# Mutating a minibinder against a gammaproteobacterial adhesin

The binder covered a mostly β-stranded surface of an adhesin from Gammaproteobacteria, where hydrophobic side chains lay among polar groups and acidic residues.

Target sequence: MRMIFTFIFLLPALALADTTTYLCNYGSYSDQEGNHKVKNKFELNFIVDKDTSKSYLLGNNGSSEVKLFESSDQLAFIEITATGNLMTTAIDSKFNSVHSRNSIMFGEMLPSQYYGKCEVK

Starting minibinder, 69 residues: QYITEVITIKKGNIEYIIAPLNGNPRAMRIVERKIKKLLELQKKGLKEVEILKFDEYEAIIKVKNLKKQ

The two are predicted to dock like this:
Amino acid sequence: MRMIFTFIFLLPALALADTTTYLCNYGSYSDQEGNHKVKNKFELNFIVDKDTSKSYLLGNNGSSEVKLFESSDQLAFIEITATGNLMTTAIDSKFNSVHSRNSIMFGEMLPSQYYGKCEVK
Amino acid sequence: QYITEVITIKKGNIEYIIAPLNGNPRAMRIVERKIKKLLELQKKGLKEVEILKFDEYEAIIKVKNLKKQ
Repeated sequence: MRMIFTFIFLLPALALADTTTYLCNYGSYSDQEGNHKVKNKFELNFIVDKDTSKSYLLGNNGSSEVKLFESSDQLAFIEITATGNLMTTAIDSKFNSVHSRNSIMFGEMLPSQYYGKCEVK
Repeated sequence: QYITEVITIKKGNIEYIIAPLNGNPRAMRIVERKIKKLLELQKKGLKEVEILKFDEYEAIIKVKNLKKQ
């Protein structure tokens, strides 16, 4: 039973071992047609793993690796999707956030810029 | 779960198209135009089109490509 006990403690330790989580919620967005209220909960969960220097955007069916860029007064997470869409998330020193999407749907441009706030966990 | 882009799943001559709308009216209009084009191809006997879901959150479209042999 030592293997089970060891794995159990390692799993919680990995959750606590040098990870930082940014939980971001967005209430509005803008596009070519103006400003809009987000109708459904739009939440993004960014996990920074300091041990591996890798960052992830967590979804229900798994995670996507994202690139983190840090400076003294901002964070930026960059995701490039498999089809080459660029998604960016900026977080300022007061935890305001902008999440920008340059999406193309069926050959048509579908850009959006989401506005919200993040919490550090 | 969230989906940030159109996903197409191909199984033989069948494609499942999953489009995230997330309450965006512009995205809904884009999907409507795509469905109209697909239905025109169905009318010509080139495709079979089934709309599995189309609400303000997402669209799921099954497309069977037809070929004469």

All structures and outcomes here were computed, with a prediction score standing in for an assay. Each mutant was compared with the parent sequence, the best design up to that point. Mutations always refer to the binder.

## 1. Glu5Asp/Asn22Leu/Lys34Tyr

This mutant came out far ahead in the prediction and became the parent sequence. Loop residue 22, previously almost free, now nestled against target Phe42, Arg101 and Tyr114, plausibly burying more nonpolar surface. Asp5 kept the hydrogen bonds to target Thr81, Thr83 and Asn85, and helical Tyr34 still met target Phe106. No mutation could be credited alone.

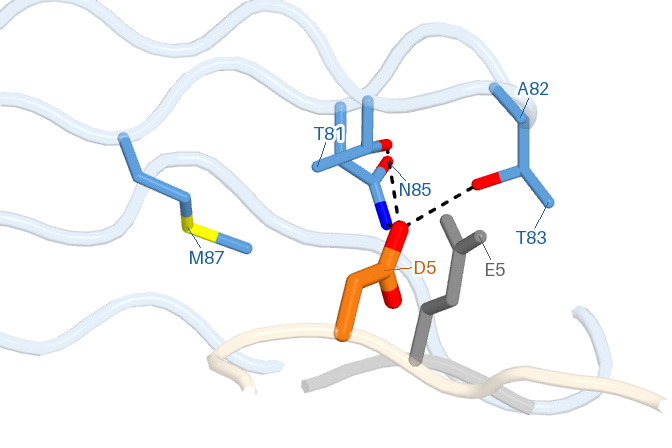
Glu5Asp beside target Thr81, Thr83 and Asn85, with the old side chain gray, the new one orange and target residues blue. In every panel, a dashed line is a polar contact in that particular model; a bond that most other predictions lack is treated as absent in the text.

## 2. Thr4Met/Gly23Val/Asn24Val/Tyr57Phe

Predicted affinity decreased sharply. Three of these loop mutations removed polar groups, and hydrogen bonds went with them: position 4 to target Glu79, 24 to target Tyr29, and 57 to the target Asn40 backbone. Val23's new contact with target Asn40 apparently could not compensate.

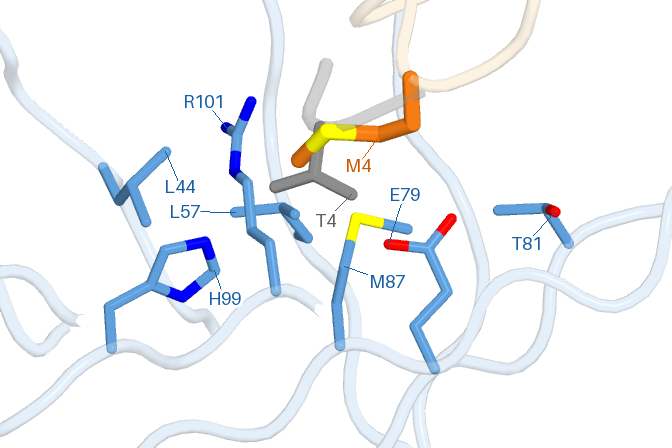
Thr4Met among target Leu44, Glu79, Met87 and Arg101.

## 3. Leu21Ile/Tyr57Gln/Glu58Val

The mutant was far inferior by the score. Gln57 bonded to the target Lys41 backbone but gave up the ring's contacts with target Val38, Asn40 and Phe42, a likely cost. On the adjoining strand, Val58 lost a hydrogen bond to target Asn61. Ile21 stayed peripheral.

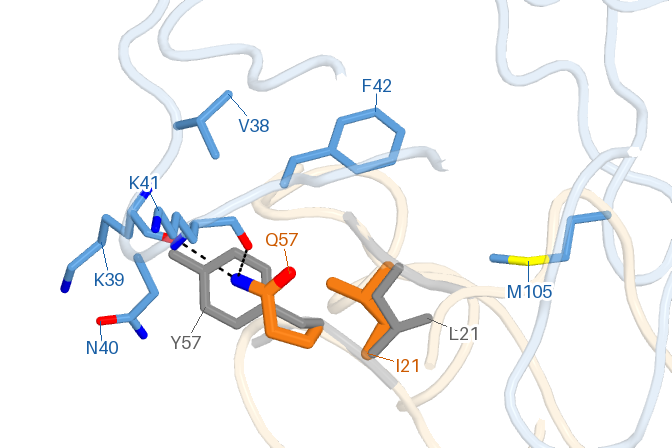
Tyr57Gln and Leu21Ile near target Val38, Asn40, Phe42 and Met105.

## 4. Thr4Gln/Val6Phe/Leu22Phe/Ile30Phe

These mutations were predicted to be very damaging, and the binder could not be placed reliably. All four enlarged interface residues, including Val6 and helical Ile30, which had rested against target Met105 and Phe106. Crowding was a possible but uncertain cause.

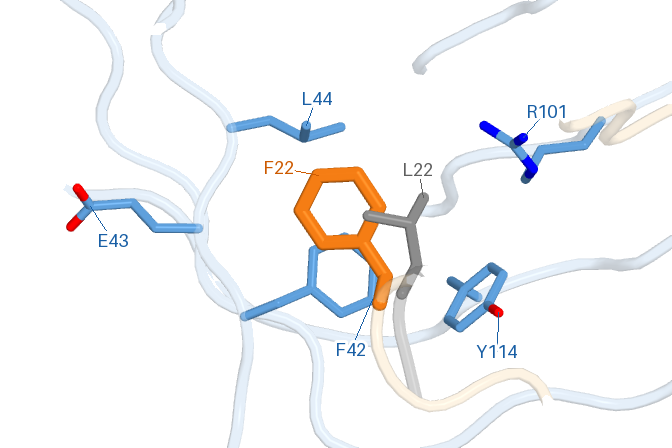
Leu22Phe, laid onto the earlier pose, near target Phe42, Arg101 and Tyr114.

## 5. Asp5Glu/Tyr34Lys/Tyr57Gln/Ile60Val

This combination fell far behind in the prediction. Glu5 lost the bond to target Asn85, Lys34 still touched target Phe106, and strand position 60 lost only a marginal contact. Gln57 merely grazed the target, again suggesting that the tyrosine ring mattered.

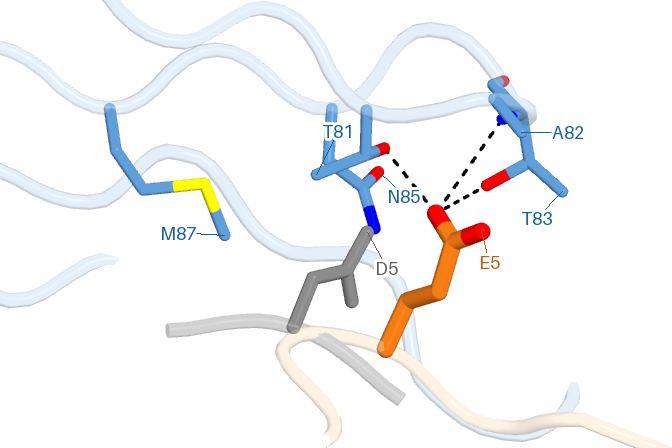
Asp5Glu beside target Thr81, Thr83 and Asn85.

## 6. Thr4Ser/Arg33Lys/Gln42Glu

Binding was predicted to be strongly impaired. Ser4 retained hydrogen bonds to target Glu79 and Arg101 but shed contacts with target Leu44, Leu57 and His99. In the helix, Lys33 kept the salt bridge to target Glu108, and Glu42 stayed off the interface. These modest changes did not readily explain the drop.

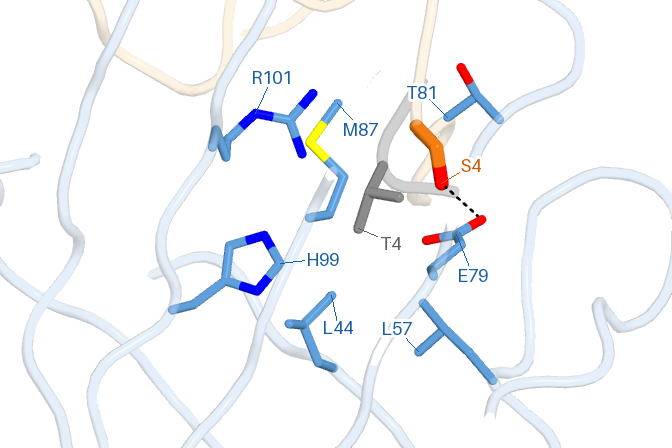
Thr4Ser near target Leu44, Leu57, Glu79 and Arg101.

## 7. Ile3Gln/Ile7Ser/Ala27Phe

The score placed this mutant far below the parent sequence, and its pose was unreliable. The isoleucines had lain along the target's Gly59–Ser63 stretch, and helical Ala27 against target Leu110. Lost nonpolar contact or an oversized ring might have been responsible.

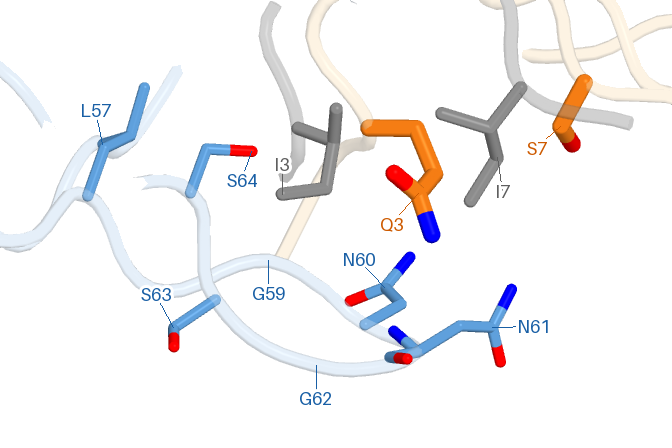
Ile3Gln and Ile7Ser along target Gly59 to Ser64.

## 8. Thr4Ser/Ile7Glu/Pro25Lys/Glu56Asp

Predicted affinity increased, and this mutant became the parent sequence. Helical Lys25 made a backbone hydrogen bond to target Tyr29; unlike proline, lysine has an amide hydrogen to donate. Ser4 kept its hydrogen bonds, while Tyr2 settled against target Leu44 and Leu57, which Thr4 had covered. Glu7 left target Asn61, and Asp56 remained marginal. Ser4 had also appeared in mutant 6, so its companions evidently mattered.

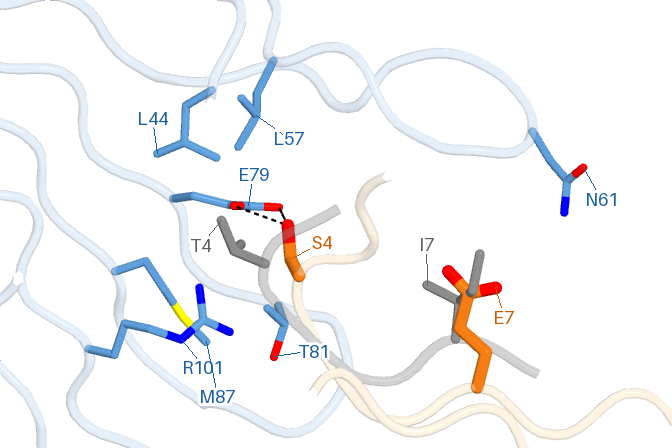
Thr4Ser and Ile7Glu near target Leu44, Asn61, Glu79 and Arg101.

## 9. Val6Lys/Leu22Met/Glu58Ser

These changes were predicted to impair binding severely. Lys6 lost target Met105 and brought a charge beside target Phe106, probably a poor match for that nonpolar patch. Met22 preserved leucine's contacts, and Ser58 gave up only a faint one with target Asn60.

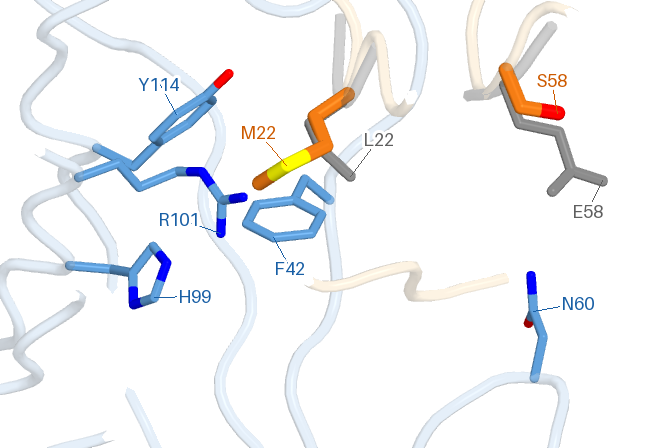
Leu22Met and Glu58Ser near target Phe42, Asn60, Arg101 and Tyr114.

## 10. Val6Ile/Pro20Ala/Leu22Thr

The mutant came out far behind in the prediction. Ile6 retained valine's partners, and Thr22 still sat against target Phe42 and Arg101. Strand residue Ala20 largely withdrew from target Met105, so smaller side chains at 20 and 22 may have buried less surface.

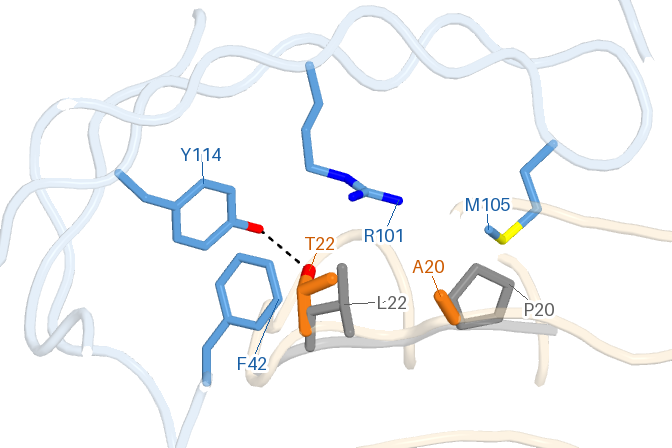
Leu22Thr and Pro20Ala near target Phe42, Arg101, Met105 and Tyr114.

## 11. Gln1Leu/Leu22Met/Ile30Lys

A large decrease in predicted affinity followed. Lys30 formed a salt bridge with target Glu108 but lost target Phe106, suggesting that an exposed charge pair poorly replaced hydrophobic packing. Leu1 loosened from target Asn60, while Met22 again kept its site.

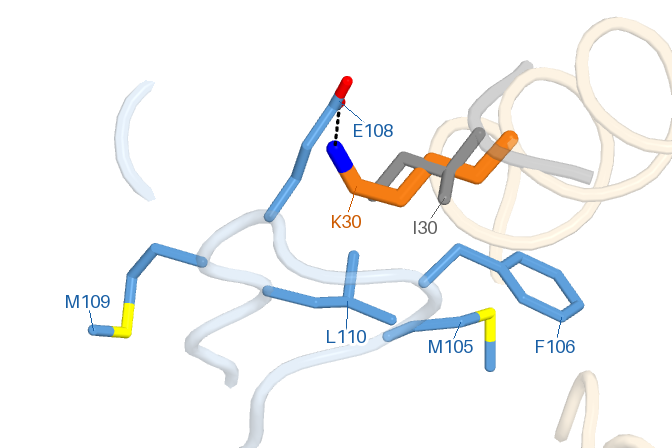
Ile30Lys among target Met105, Phe106, Glu108 and Leu110.

## 12. Tyr2Ser/Leu22Asp/Asn24Ser

By the score, this mutant was greatly inferior. Tyr2 had covered target Phe42, Leu44 and Leu57 and hydrogen-bonded to target Asn60 and Arg101. Ser2 shifted to target Glu79 and Thr81, probably too small to fill the old site. Asp22 gained a salt bridge to target Arg101, and Ser24 stayed against target Tyr29.

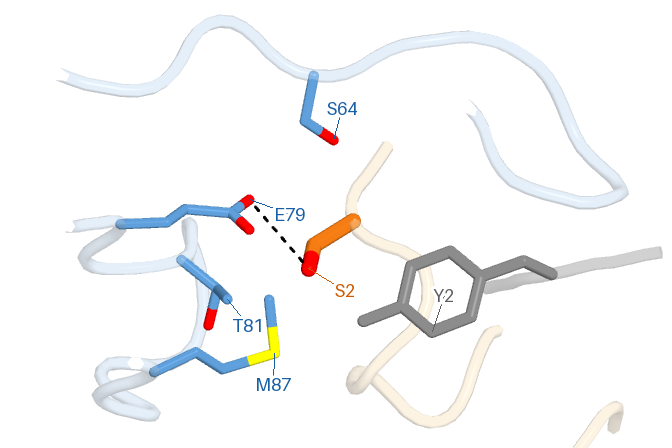
Tyr2Ser, with the old binder laid onto the new pose, near target Glu79, Thr81 and Met87.

## 13. Tyr2Ala/Leu22Phe/Arg33Pro

The prediction rated these mutations highly damaging. Ala2 made no lasting contact with the target. Pro33 abolished the salt bridge to target Glu108 and may have distorted the helix. Phe22 kept leucine's partners, making the other two likelier causes.

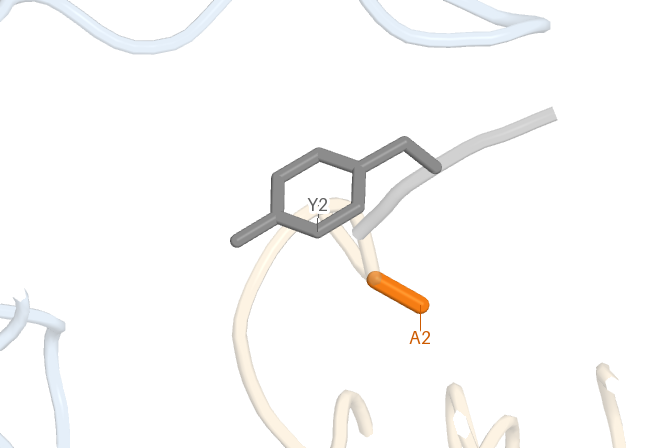
Tyr2Ala, with the old binder laid onto the new pose and no target residue close enough to draw.

## 14. Gln1His/Val6Tyr/Gly23Ile

Predicted affinity fell steeply. Ile23 gained contacts with target Val38, Phe42 and Tyr114, but Tyr6 lost target Met105, and His1 only brushed target Asn60. Contacts also vanished at binder positions 19, 30 and 57, hinting that the added bulk disturbed the fit.

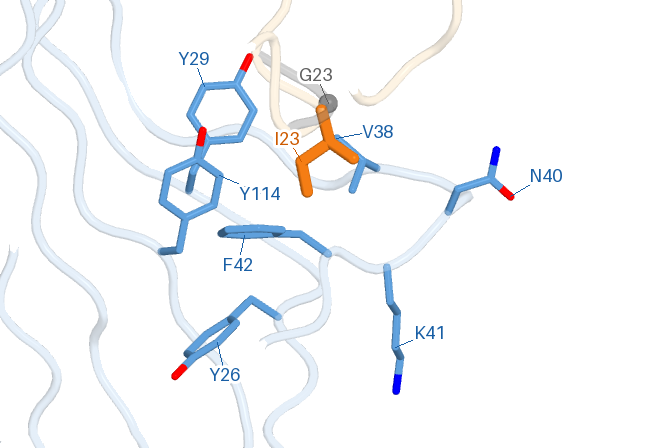
Gly23Ile among target Val38, Phe42 and Tyr114.

## 15. Asp5Glu/Leu21Ile/Gly23Ser/Tyr34Lys

This set was predicted to be tolerated, scoring about level with the parent sequence, which was retained. Glu5 bonded to target Thr81, Thr83 and Asn85, Lys34 still met target Phe106, and Ile21 stayed peripheral. Ser23 added hydrogen bonds to target Tyr29 and Lys39. Tolerating both reversions suggested that Leu22 had driven mutant 1's gain, and cast further suspicion on Gln57 in mutants 3 and 5.

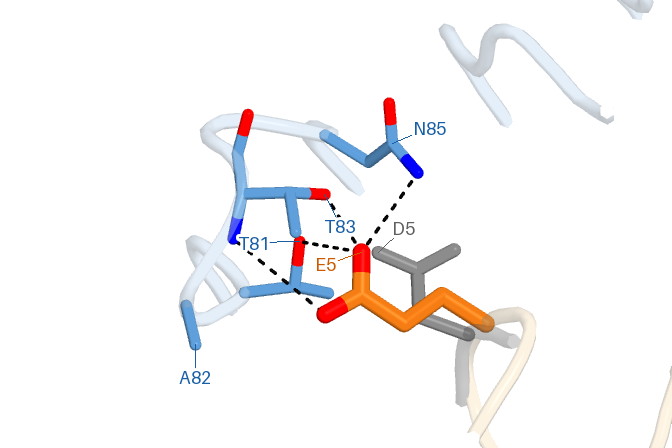
Asp5Glu next to target Thr81, Thr83 and Asn85.

## 16. Tyr2Phe/Asn24Glu/Glu58His

The mutant came out behind in the prediction. Lacking the hydroxyl, Phe2 lost tyrosine's hydrogen bonds and retained only target Leu57, suggesting that a ring alone was insufficient. Glu24 added bonds to target Ser112 and Tyr114, while His58 stayed clear of the target.

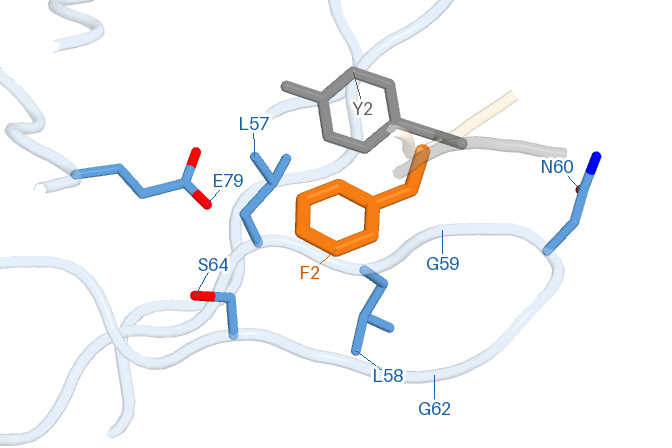
Tyr2Phe near target Leu57, Asn60 and Glu79.

## 17. Ala19Glu/Lys25Leu/Tyr57Met

Binding was predicted to be greatly impaired. On the strand, Glu19 traded target Phe106 for Met105, placing an acid against nonpolar surface, probably at a cost. Met57 lost the hydrogen bond to the target Lys41 backbone. Leu25 preserved the backbone bond to target Tyr29.

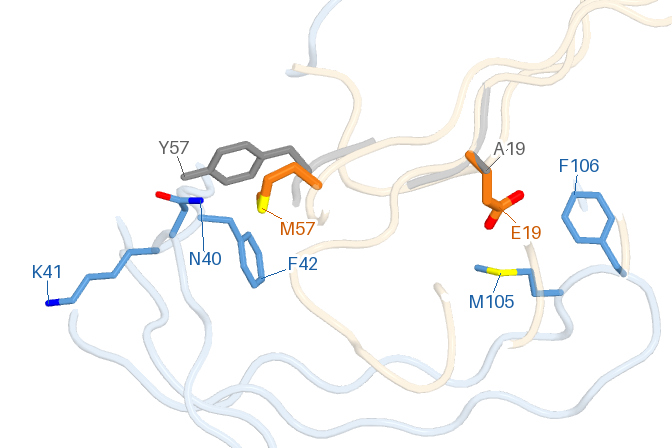
Tyr57Met and Ala19Glu near target Asn40, Lys41, Met105 and Phe106.

## What the target favored

Mutant 8, which also carried mutant 1's mutations, was the best design. It scored far above the start and had a confidently predicted interface.

Final sequence: QYISDVETIKKGNIEYIIAPLLGNKRAMRIVERYIKKLLELQKKGLKEVEILKFDDYEAIIKVKNLKKQ

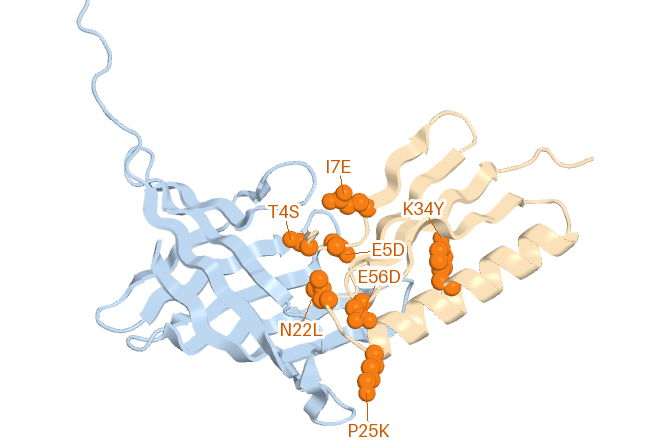
The final complex, with the target pale blue, the binder pale orange and side chains that differ from the start as orange spheres.

Because mutations came in groups, each preference remained an inference. The predictions favored binder Tyr2 and Leu22 around target Phe42 and Arg101, and Tyr57 beside target Asn40. They favored nonpolar residues of modest size at binder positions 6, 19, 20 and 30 over target Met105 and Phe106, and alanine at 27 against target Leu110.

The preferred polar contacts were a small hydroxyl side chain at 4 for target Glu79, either acid at 5 for target Thr81, Thr83 and Asn85, and a free backbone amide at 25 for target Tyr29. Binder Arg26 and Arg29 paired with target Glu33, and Arg33 with target Glu108.

The predictions argued against replacing either anchoring tyrosine, adding charge or large rings at the Met105–Phe106 patch of the target, and trading hydrophobic packing for a new salt bridge.